# Mutational analysis of a nanobody modelled against a Brassica Bet v I/major latex protein domain

The target was a Bet v I/Major latex protein domain-containing protein from Brassica. The site combined helical segments rich in charged and hydrophobic residues with neighbouring loops. The binder was a 114-residue nanobody (VHH). All structures and binding outcomes were computed from models, and none was measured.

Target sequence: MGLSGVLHVEVEVKSPAEKFWVALGDGSPLVKVSAERIETVDLENKSMTYSIIGGEMLEYYKTFKGTITVTPKGGGSILKWSAEFEKTGHEIEDPHVIKDFAVKNFKEIDEYLLKQSSV

Starting nanobody: QVQLVESGGGLVQAEGSLRLSCLVSGDISSVFSIGWYRQAPGKQREFVARIVNGSYIKYADSVRGRFTISKDNSKKTLYLQMGSLQPEDTAVYYCRLLTQGEYWGQGTQVTVSS

Predicted complex (target, then binder):
Amino acid sequence: MGLSGVLHVEVEVKSPAEKFWVALGDGSPLVKVSAERIETVDLENKSMTYSIIGGEMLEYYKTFKGTITVTPKGGGSILKWSAEFEKTGHEIEDPHVIKDFAVKNFKEIDEYLLKQSSV
Amino acid sequence: QVQLVESGGGLVQAEGSLRLSCLVSGDISSVFSIGWYRQAPGKQREFVARIVNGSYIKYADSVRGRFTISKDNSKKTLYLQMGSLQPEDTAVYYCRLLTQGEYWGQGTQVTVSS
């Protein structure tokens, strides 16, 4: 019955993990929903954690922490995204829309990387 | 690209009603929030009402109980039903959509006479 929750999703992309990880590290924030702060970066495991520190989202989620992990799979990669959050009230829905934005962002990064290598 | 077009503004007497519409066009597969803001002469733009995560509705205290926000997904249209209008509700009303980007309409003028 708590206000806390977790979401997660895995997305397969075609770009190699190293290239995708570098693209994430270049700070390609395609989402303008919130202000973010990078909390941790694990270069060995290609994982990063970020927190939302501003913007409209904080009216609905007291806390929101996302984690992105890039794992090789064949010639491409698996993107694991998870979020831990606390709602401001029981009437607030889980942030599935933010999950959708993350998935869309990963696919857009992948498309960008694939266009670069086709030249 | 996303476009927002407001309509339904006009001149109305105090205690009257108006219904504003905002037609949304373009690629909007996911929306974090969509809502109404207003700017009265000489004031900063202020929040009026919004729908968050497709279902949670929030109102500014000044309009709660008098205004109703709703949407029709099949028509891609956001509505603001305004009742019990007062002169202080006079403003340009703007539709705002927040997705991966932020989009605003051109605004529609609402004038409430005493």
């Amino acid at each position: 019955m708590g206000l806390s929750g977790v979401l997660h999703v895995e997305v397969e992309v075609k770009s190699p993990a190293e290239k995708f990880w570098v693209a994430l590290g270049d700070g390609s924030p395609l989402v303008k929903v919130s202000a973010e702060r990078i909390e941790t970066v694990d270069l060995e495991n290609k994982s990063m954690t970020y927190s939302i520190i501003g913007g409209e989202m904080l009216e609905y989620y007291k806390t929101f922490k996302g984690t992105i992990t890039v794992t090789p799979k064949g010639g491409g990669s698996i993107l694991k995204w998870s979020a831990e959050f606390e709602k401001t009230g029981h009437e607030i829905e889980d942030p599935h829309v933010i999950k959708d934005f993350a998935v869309k962002n990963f696919k857009e990064i992948d498309e960008y990387l694939l266009k670069q290598s086709s030249v | 690209q996303v476009q927002l077009v407001e309509s339904g503004g006009g001149l109305v007497q105090a205690e009257g009603s108006l219904r504003l519409s905002c037609l949304v066009s373009g690629d909007i597969s996911s929306v974090f929030s969509i809502g109404w803001y207003r700017q009265a002469p000489g004031k900063q733009r202020e929040f009026v009402a919004r729908i968050v995560n497709g279902s949670y509705i929030k109102y500014a205290d000044s309009v709660r109980g008098r205004f109703t926000i709703s949407k029709d997904n099949s028509k891609k249209t956001l509505y603001l039903q305004m009742g019990s209008l007062q002169p202080e509700d006079t403003a340009v009303y703007y539709c705002r959509l927040l997705t991966q980007g932020e989009y605003w309409g051109q605004g529609t003028q609402v004038t409430v006479s005493s």

Residues were numbered sequentially along each chain, not by an antibody scheme. Mutations always refer to the binder, and each variant was made from and compared with the running best, initially the starting nanobody.

## 1. S30Y/S33N

Benchmarked against the running best, S30Y/S33N ranked far lower for predicted binding. In the binder's CDR1, Ser30 had rested on target Phe101 and Ser33 had hydrogen-bonded to target Glu56. The variant had no reliable pose. Either larger side chain may have crowded the interface.

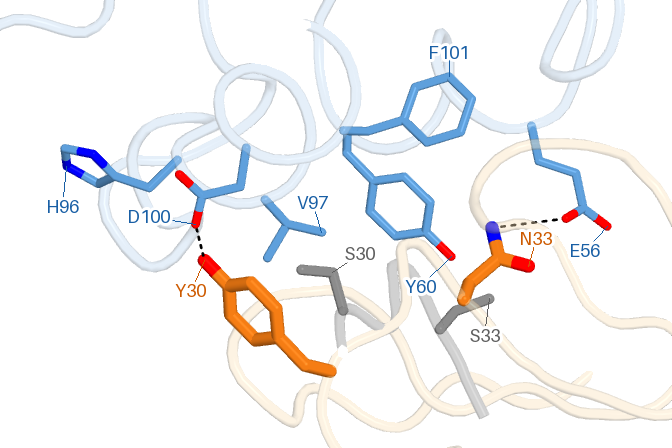
S30Y/S33N near target Glu56, Asp100 and Phe101, with old side chains in gray, new ones in orange and target residues in blue. The close-ups each come from a single predicted structure, whose polar contacts are dashed; the discussion ignores those that don't recur across predictions.

## 2. F32V

For the binder carrying F32V, predicted association was strongly disfavored, and the pose became uncertain. Binder Phe32 in CDR1 had nestled among target Val33, Met57, Tyr60, Tyr61, Ile98 and Phe101. Valine kept the hydrophobic character but was probably too short to fill this pocket.

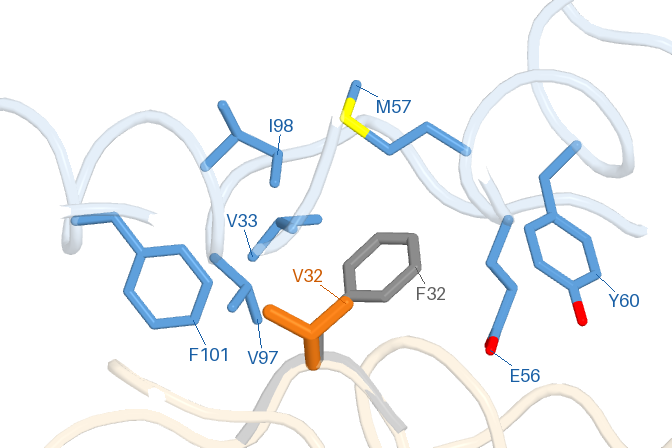
F32V, overlaid on the earlier pose, with target Met57, Tyr60, Ile98 and Phe101.

## 3. R50K/Y56P

Against the target, R50K/Y56P made for a better predicted binder. In CDR2, binder Lys50 kept arginine's salt bridges to target Glu56 and Glu59, though not its packing on Glu56 or hydrogen bond to Tyr60. Binder Tyr56 had lain against target Tyr60, Glu91 and Ile92, whereas proline met only Glu91.

Nearby, binder Gly54 gained a backbone-to-backbone hydrogen bond with target Glu93, and binder Ser55 and Lys58 settled against target Tyr60. Binder Asn53 and Ser55 lost hydrogen bonds to target Tyr61 and Glu93, respectively, and binder Phe32 left target Val33. CDR2 may have seated more favorably, but neither mutation could be credited alone. Both were carried forward.

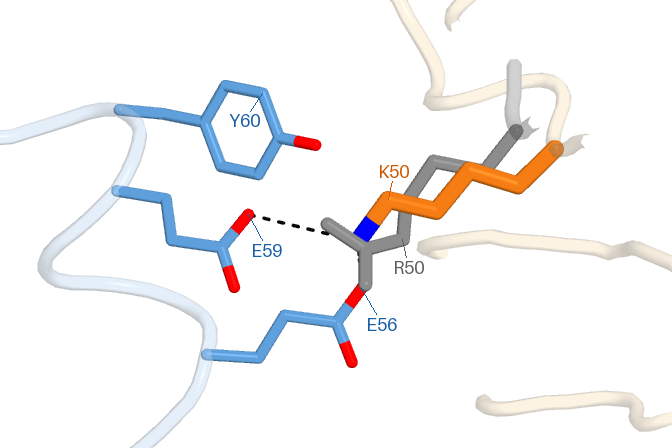
R50K with target Glu56, Glu59 and Tyr60.

## 4. I28L

I28L appeared detrimental to predicted binding. Neither isoleucine nor leucine at this CDR1 position touched the target consistently. Binder Asp27 gained a salt bridge to target Lys104, while binder Glu102 lost contact with target Val33. These shifts did not clearly explain the decline.

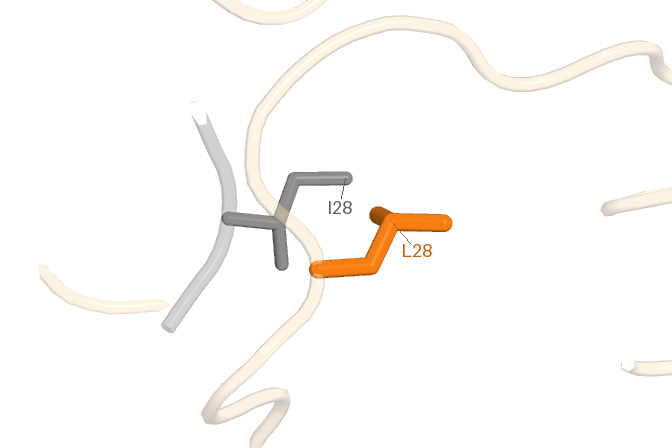
I28L, with no target residue close enough to be drawn.

## 5. S30N

S30N was evaluated next, and the resulting binder was predicted to be much looser than the running best. Binder Ser30 had only grazed target Val97 and Phe101, yet asparagine left no dependable pose. Together with variant 1, this suggested little room for a larger side chain beside that helix.

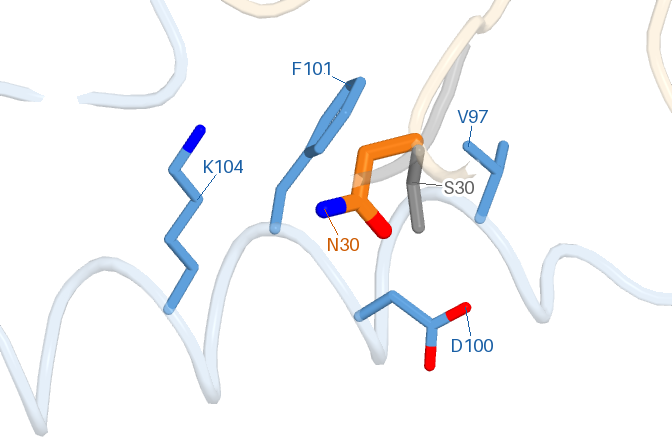
S30N with target Val97, Asp100, Phe101 and Lys104.

## 6. F32V/N53T

The predicted effect of F32V/N53T was highly unfavorable for binding, with no convincing pose. Binder Phe32 had contacted target Glu56, Met57, Tyr60, Ile98 and Phe101, and binder Asn53 in CDR2 had rested on target Val97. F32V had already been damaging alone, so the result said little about threonine.

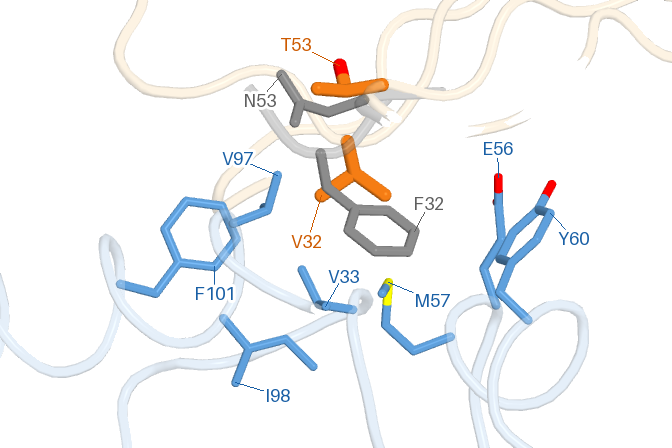
F32V/N53T with target Met57, Tyr60, Val97, Ile98 and Phe101.

## 7. S29A/R96F

Relative to the running best, S29A/R96F ranked far lower for predicted binding and could not be placed reliably. Binder Ser29 in CDR1 had no persistent target contact, whereas binder Arg96 in CDR3 had formed a salt bridge with target Glu56. Phenylalanine could not pair with that carboxylate, making R96F the likelier cause.

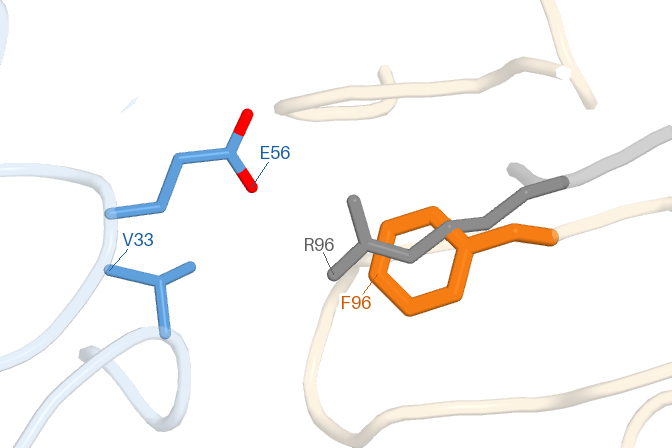
R96F with target Val33 and Glu56.

## 8. F32R

With F32R, modelled association was strongly disfavored, and no clear pose emerged. Arginine was long enough to reach the pocket, but would have put a charge among target Met57, Ile98 and Phe101, with nearby Glu56 apparently unable to compensate. Alongside F32V, this suggested that the position needed both bulk and hydrophobicity.

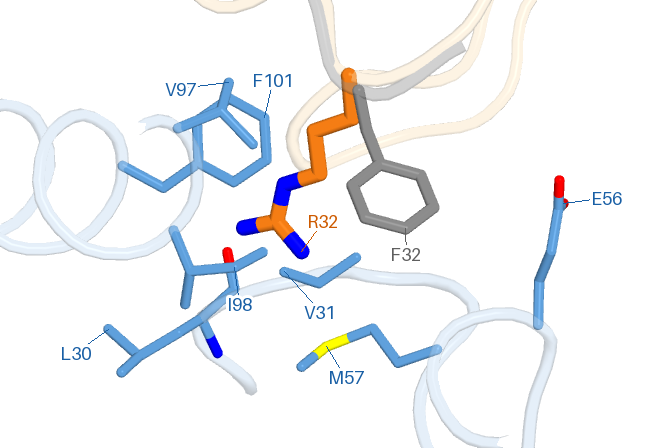
F32R, overlaid on the earlier pose, with target Glu56, Met57, Ile98 and Phe101.

## 9. I28L/S29G

I28L/S29G made for an essentially unchanged predicted binder and was not retained. Neither CDR1 position held a lasting target contact before or after, and binder Thr99 lost its packing against target Phe101. Because I28L alone had ranked lower, glycine may have offset its cost, perhaps by freeing the loop backbone.

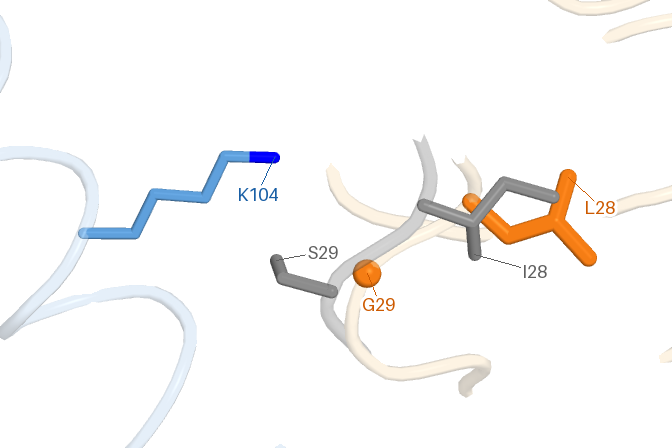
I28L/S29G with target Lys104.

## 10. S29D/V31R

S29D/V31R appeared severely detrimental to predicted binding, leaving the pose unresolved. Binder Ser29 had made no regular contact, and binder Val31 had just brushed target Val97 and Phe101. A long, charged arginine may have suited this nonpolar patch poorly, although the aspartate could also have disturbed CDR1.

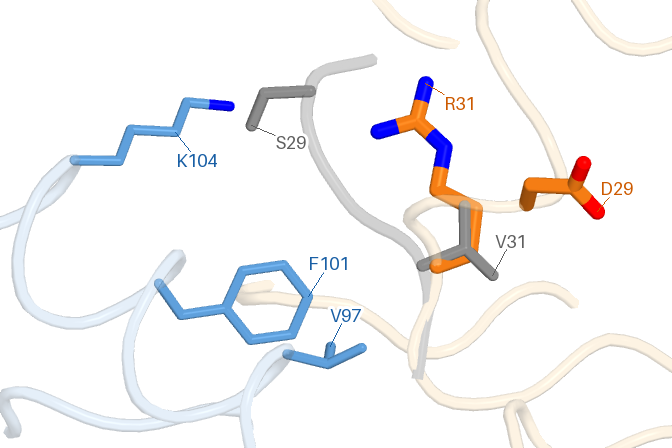
S29D/V31R with target Val97, Phe101 and Lys104.

## 11. S30F/V52N

When S30F/V52N was evaluated, the binder was predicted to be much looser and lacked a credible pose. Phenylalanine again enlarged binder Ser30 beside target Val97 and Phe101. In CDR2, asparagine replaced binder Val52, whose nonpolar side chain had lain against target Tyr60. Crowding or lost hydrophobic packing could each have accounted for the result.

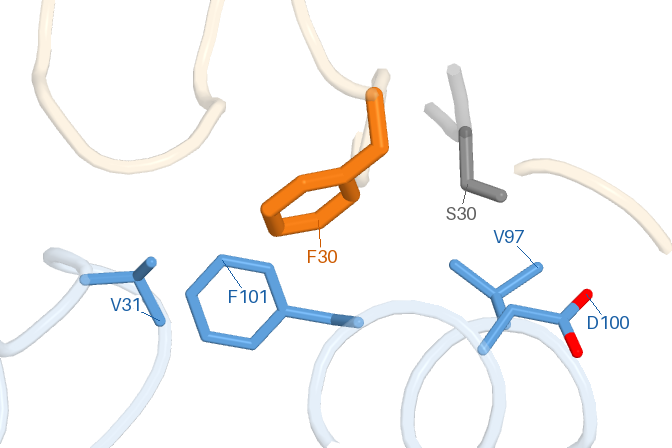
S30F with target Val31, Val97, Asp100 and Phe101.

## 12. R96Y/T99Y

R96Y/T99Y had a highly unfavorable predicted effect, and its placement was uncertain. As in variant 7, an aromatic residue removed the charge that paired binder Arg96 with target Glu56. The other CDR3 tyrosine added bulk where binder Thr99 had fitted against target Phe101. Their contributions were not separated.

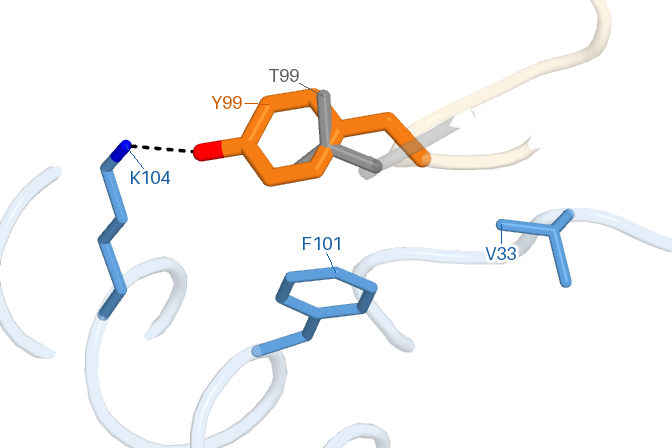
T99Y with target Val33, Phe101 and Lys104.

## 13. Q100Y

Benchmarked against the running best, Q100Y ranked far lower for predicted binding, without a trustworthy pose. Binder Gln100 in CDR3 had made a backbone-to-backbone hydrogen bond with target Lys32 while lying against target Phe101 and Lys104. Tyrosine could in principle keep the backbone bond, so its rigid ring may have fitted poorly where flexible glutamine had sat.

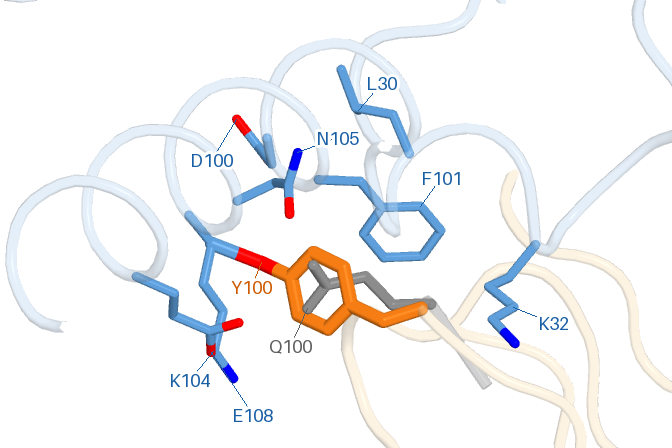
Q100Y with target Lys32, Phe101, Lys104 and Asn105.

## 14. E102T

For the binder carrying E102T, predicted association was strongly disfavored, and the pose was ill defined. Binder Glu102 in CDR3 had packed against target Val33. Shorter, branched threonine may have lost that reach or altered the loop, but this modest contact did not readily explain so large a change.

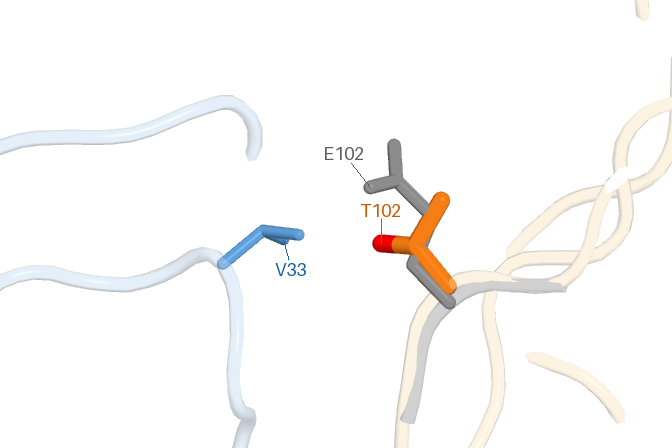
E102T, overlaid on the earlier pose, with target Val33.

## 15. K50R/Q100G

Against the target, K50R/Q100G made for a far worse predicted binder with no reliable pose. Arginine at binder position 50 had reached target Glu56 and Glu59 in the starting design, as lysine did here. Suspicion therefore fell more on glycine, which removed the Gln100 side chain from against target Phe101 and Lys104, although neither mutation was isolated.

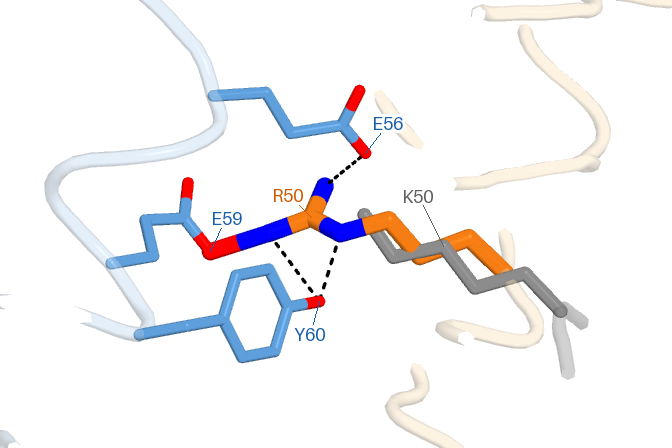
K50R with target Glu56, Glu59 and Tyr60.

## 16. S33P/S55Q

S33P/S55Q appeared severely detrimental to predicted binding, and no dependable pose was found. Binder Ser33 had lightly touched target Glu56, and binder Ser55 had rested on target Tyr60. Proline may have distorted the backbone next to binder Phe32, or glutamine may have been too long for the CDR2 turn.

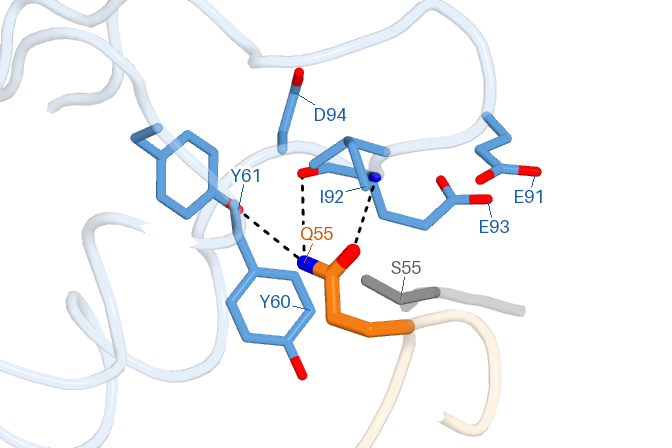
S55Q with target Tyr60, Glu91, Ile92 and Glu93.

## 17. S29G/S55A

On evaluation, S29G/S55A was predicted to bind more tightly than the running best. Binder Gly29, like serine, had no sustained target contact, and binder Ala55 kept the packing against target Tyr60. Binder Ser30 gained contact with target Asp100, while binder Lys58 and Glu102 lost theirs with target Tyr60 and Val33, respectively.

A small nonpolar side chain plausibly suited the tyrosine ring, and glycine may have eased CDR1 into place, as variant 9 had hinted. The gain could not be assigned to either, and both were carried forward.

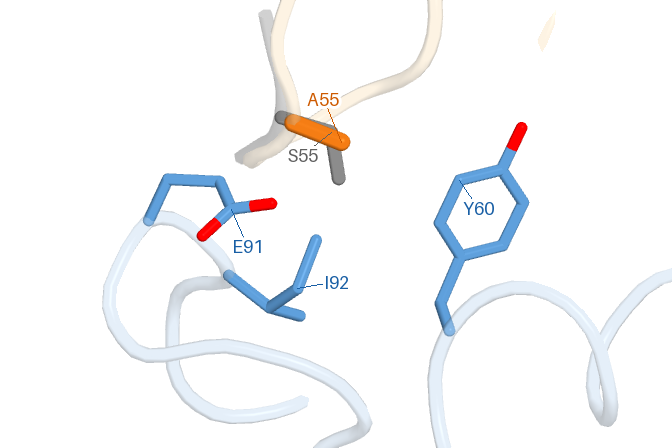
S55A with target Tyr60, Glu91 and Ile92.

## 18. N53L/Q100G

The predicted effect of N53L/Q100G was highly unfavorable, and the pose was uncertain. Binder Asn53 had rested on target Val97. Binder Gln100 had hydrogen-bonded to the backbones of target Lys32 and Phe101 and packed against Phe101 and Lys104. The recurrence of Q100G in a poor variant pointed to loss of that side chain, without clearing leucine.

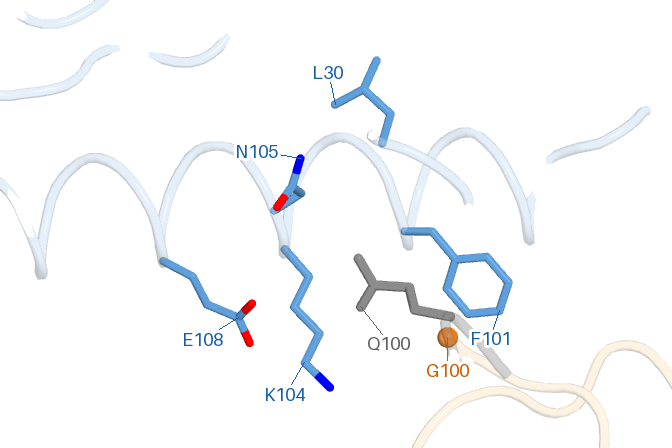
Q100G with target Leu30, Phe101, Lys104 and Asn105.

## 19. N53T

Compared with the running best, N53T ranked higher for predicted binding and was retained. Binder Thr53 packed against target Val97, as asparagine had. Its compact, methyl-bearing side chain may have matched valine better than an amide did. This gain, albeit on a later background, supported F32V as the source of the decline in variant 6.

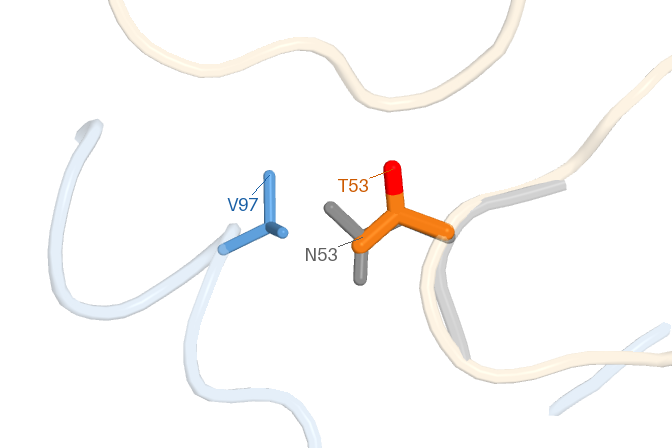
N53T with target Val97.

## Final design and requirements of the target

The overall best design carried S29G/R50K/N53T/S55A/Y56P. It ranked far above the starting nanobody for predicted binding, and its interface was modelled with confidence.

Final sequence: QVQLVESGGGLVQAEGSLRLSCLVSGDIGSVFSIGWYRQAPGKQREFVAKIVTGAPIKYADSVRGRFTISKDNSKKTLYLQMGSLQPEDTAVYYCRLLTQGEYWGQGTQVTVSS

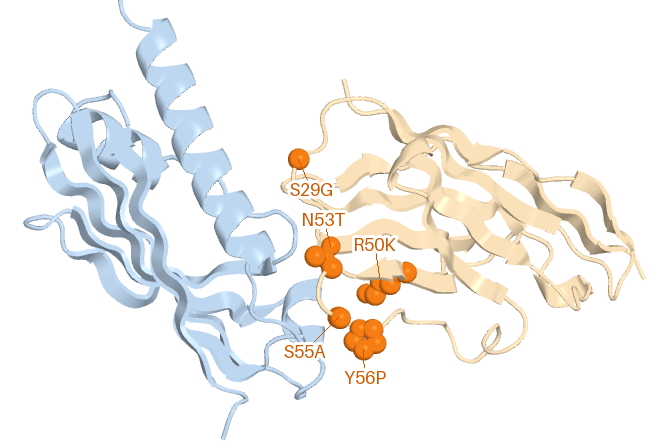
The final complex, with the target in pale blue, the binder in pale orange and side chains that differ from the start as orange spheres.

The predictions favored a large hydrophobic anchor, binder Phe32, in the pocket lined by target Met57, Tyr60, Ile98 and Phe101. Beside it, target Glu56 and Glu59 were met by the positive charges of binder Lys50, Lys58 and Arg96, and Glu56 also by a hydrogen bond from binder Ser33. In CDR3, binder Leu98 covered target Val33, Thr99 lay against target Phe101, and flexible, polar Gln100 combined packing with hydrogen bonds to the target backbone.

Around this core, the predictions favored compact residues: binder Ser30 at target Asp100 and Phe101, Val52 and Ala55 on target Tyr60, Thr53 on target Val97, and Pro56 at target Glu91. Binder Gly54 bonded to the backbone of target Glu93. Among the retained mutations, only N53T was shown to improve the prediction alone.

The predictions disfavored shrinking or charging binder Phe32, enlarging Ser30, placing tyrosine at position 100, and, less severely, I28L. E102T was also strongly disfavored, for unclear reasons. Aromatic replacements for binder Arg96 and glycine at position 100 also appeared best avoided, although they were tested only alongside other mutations.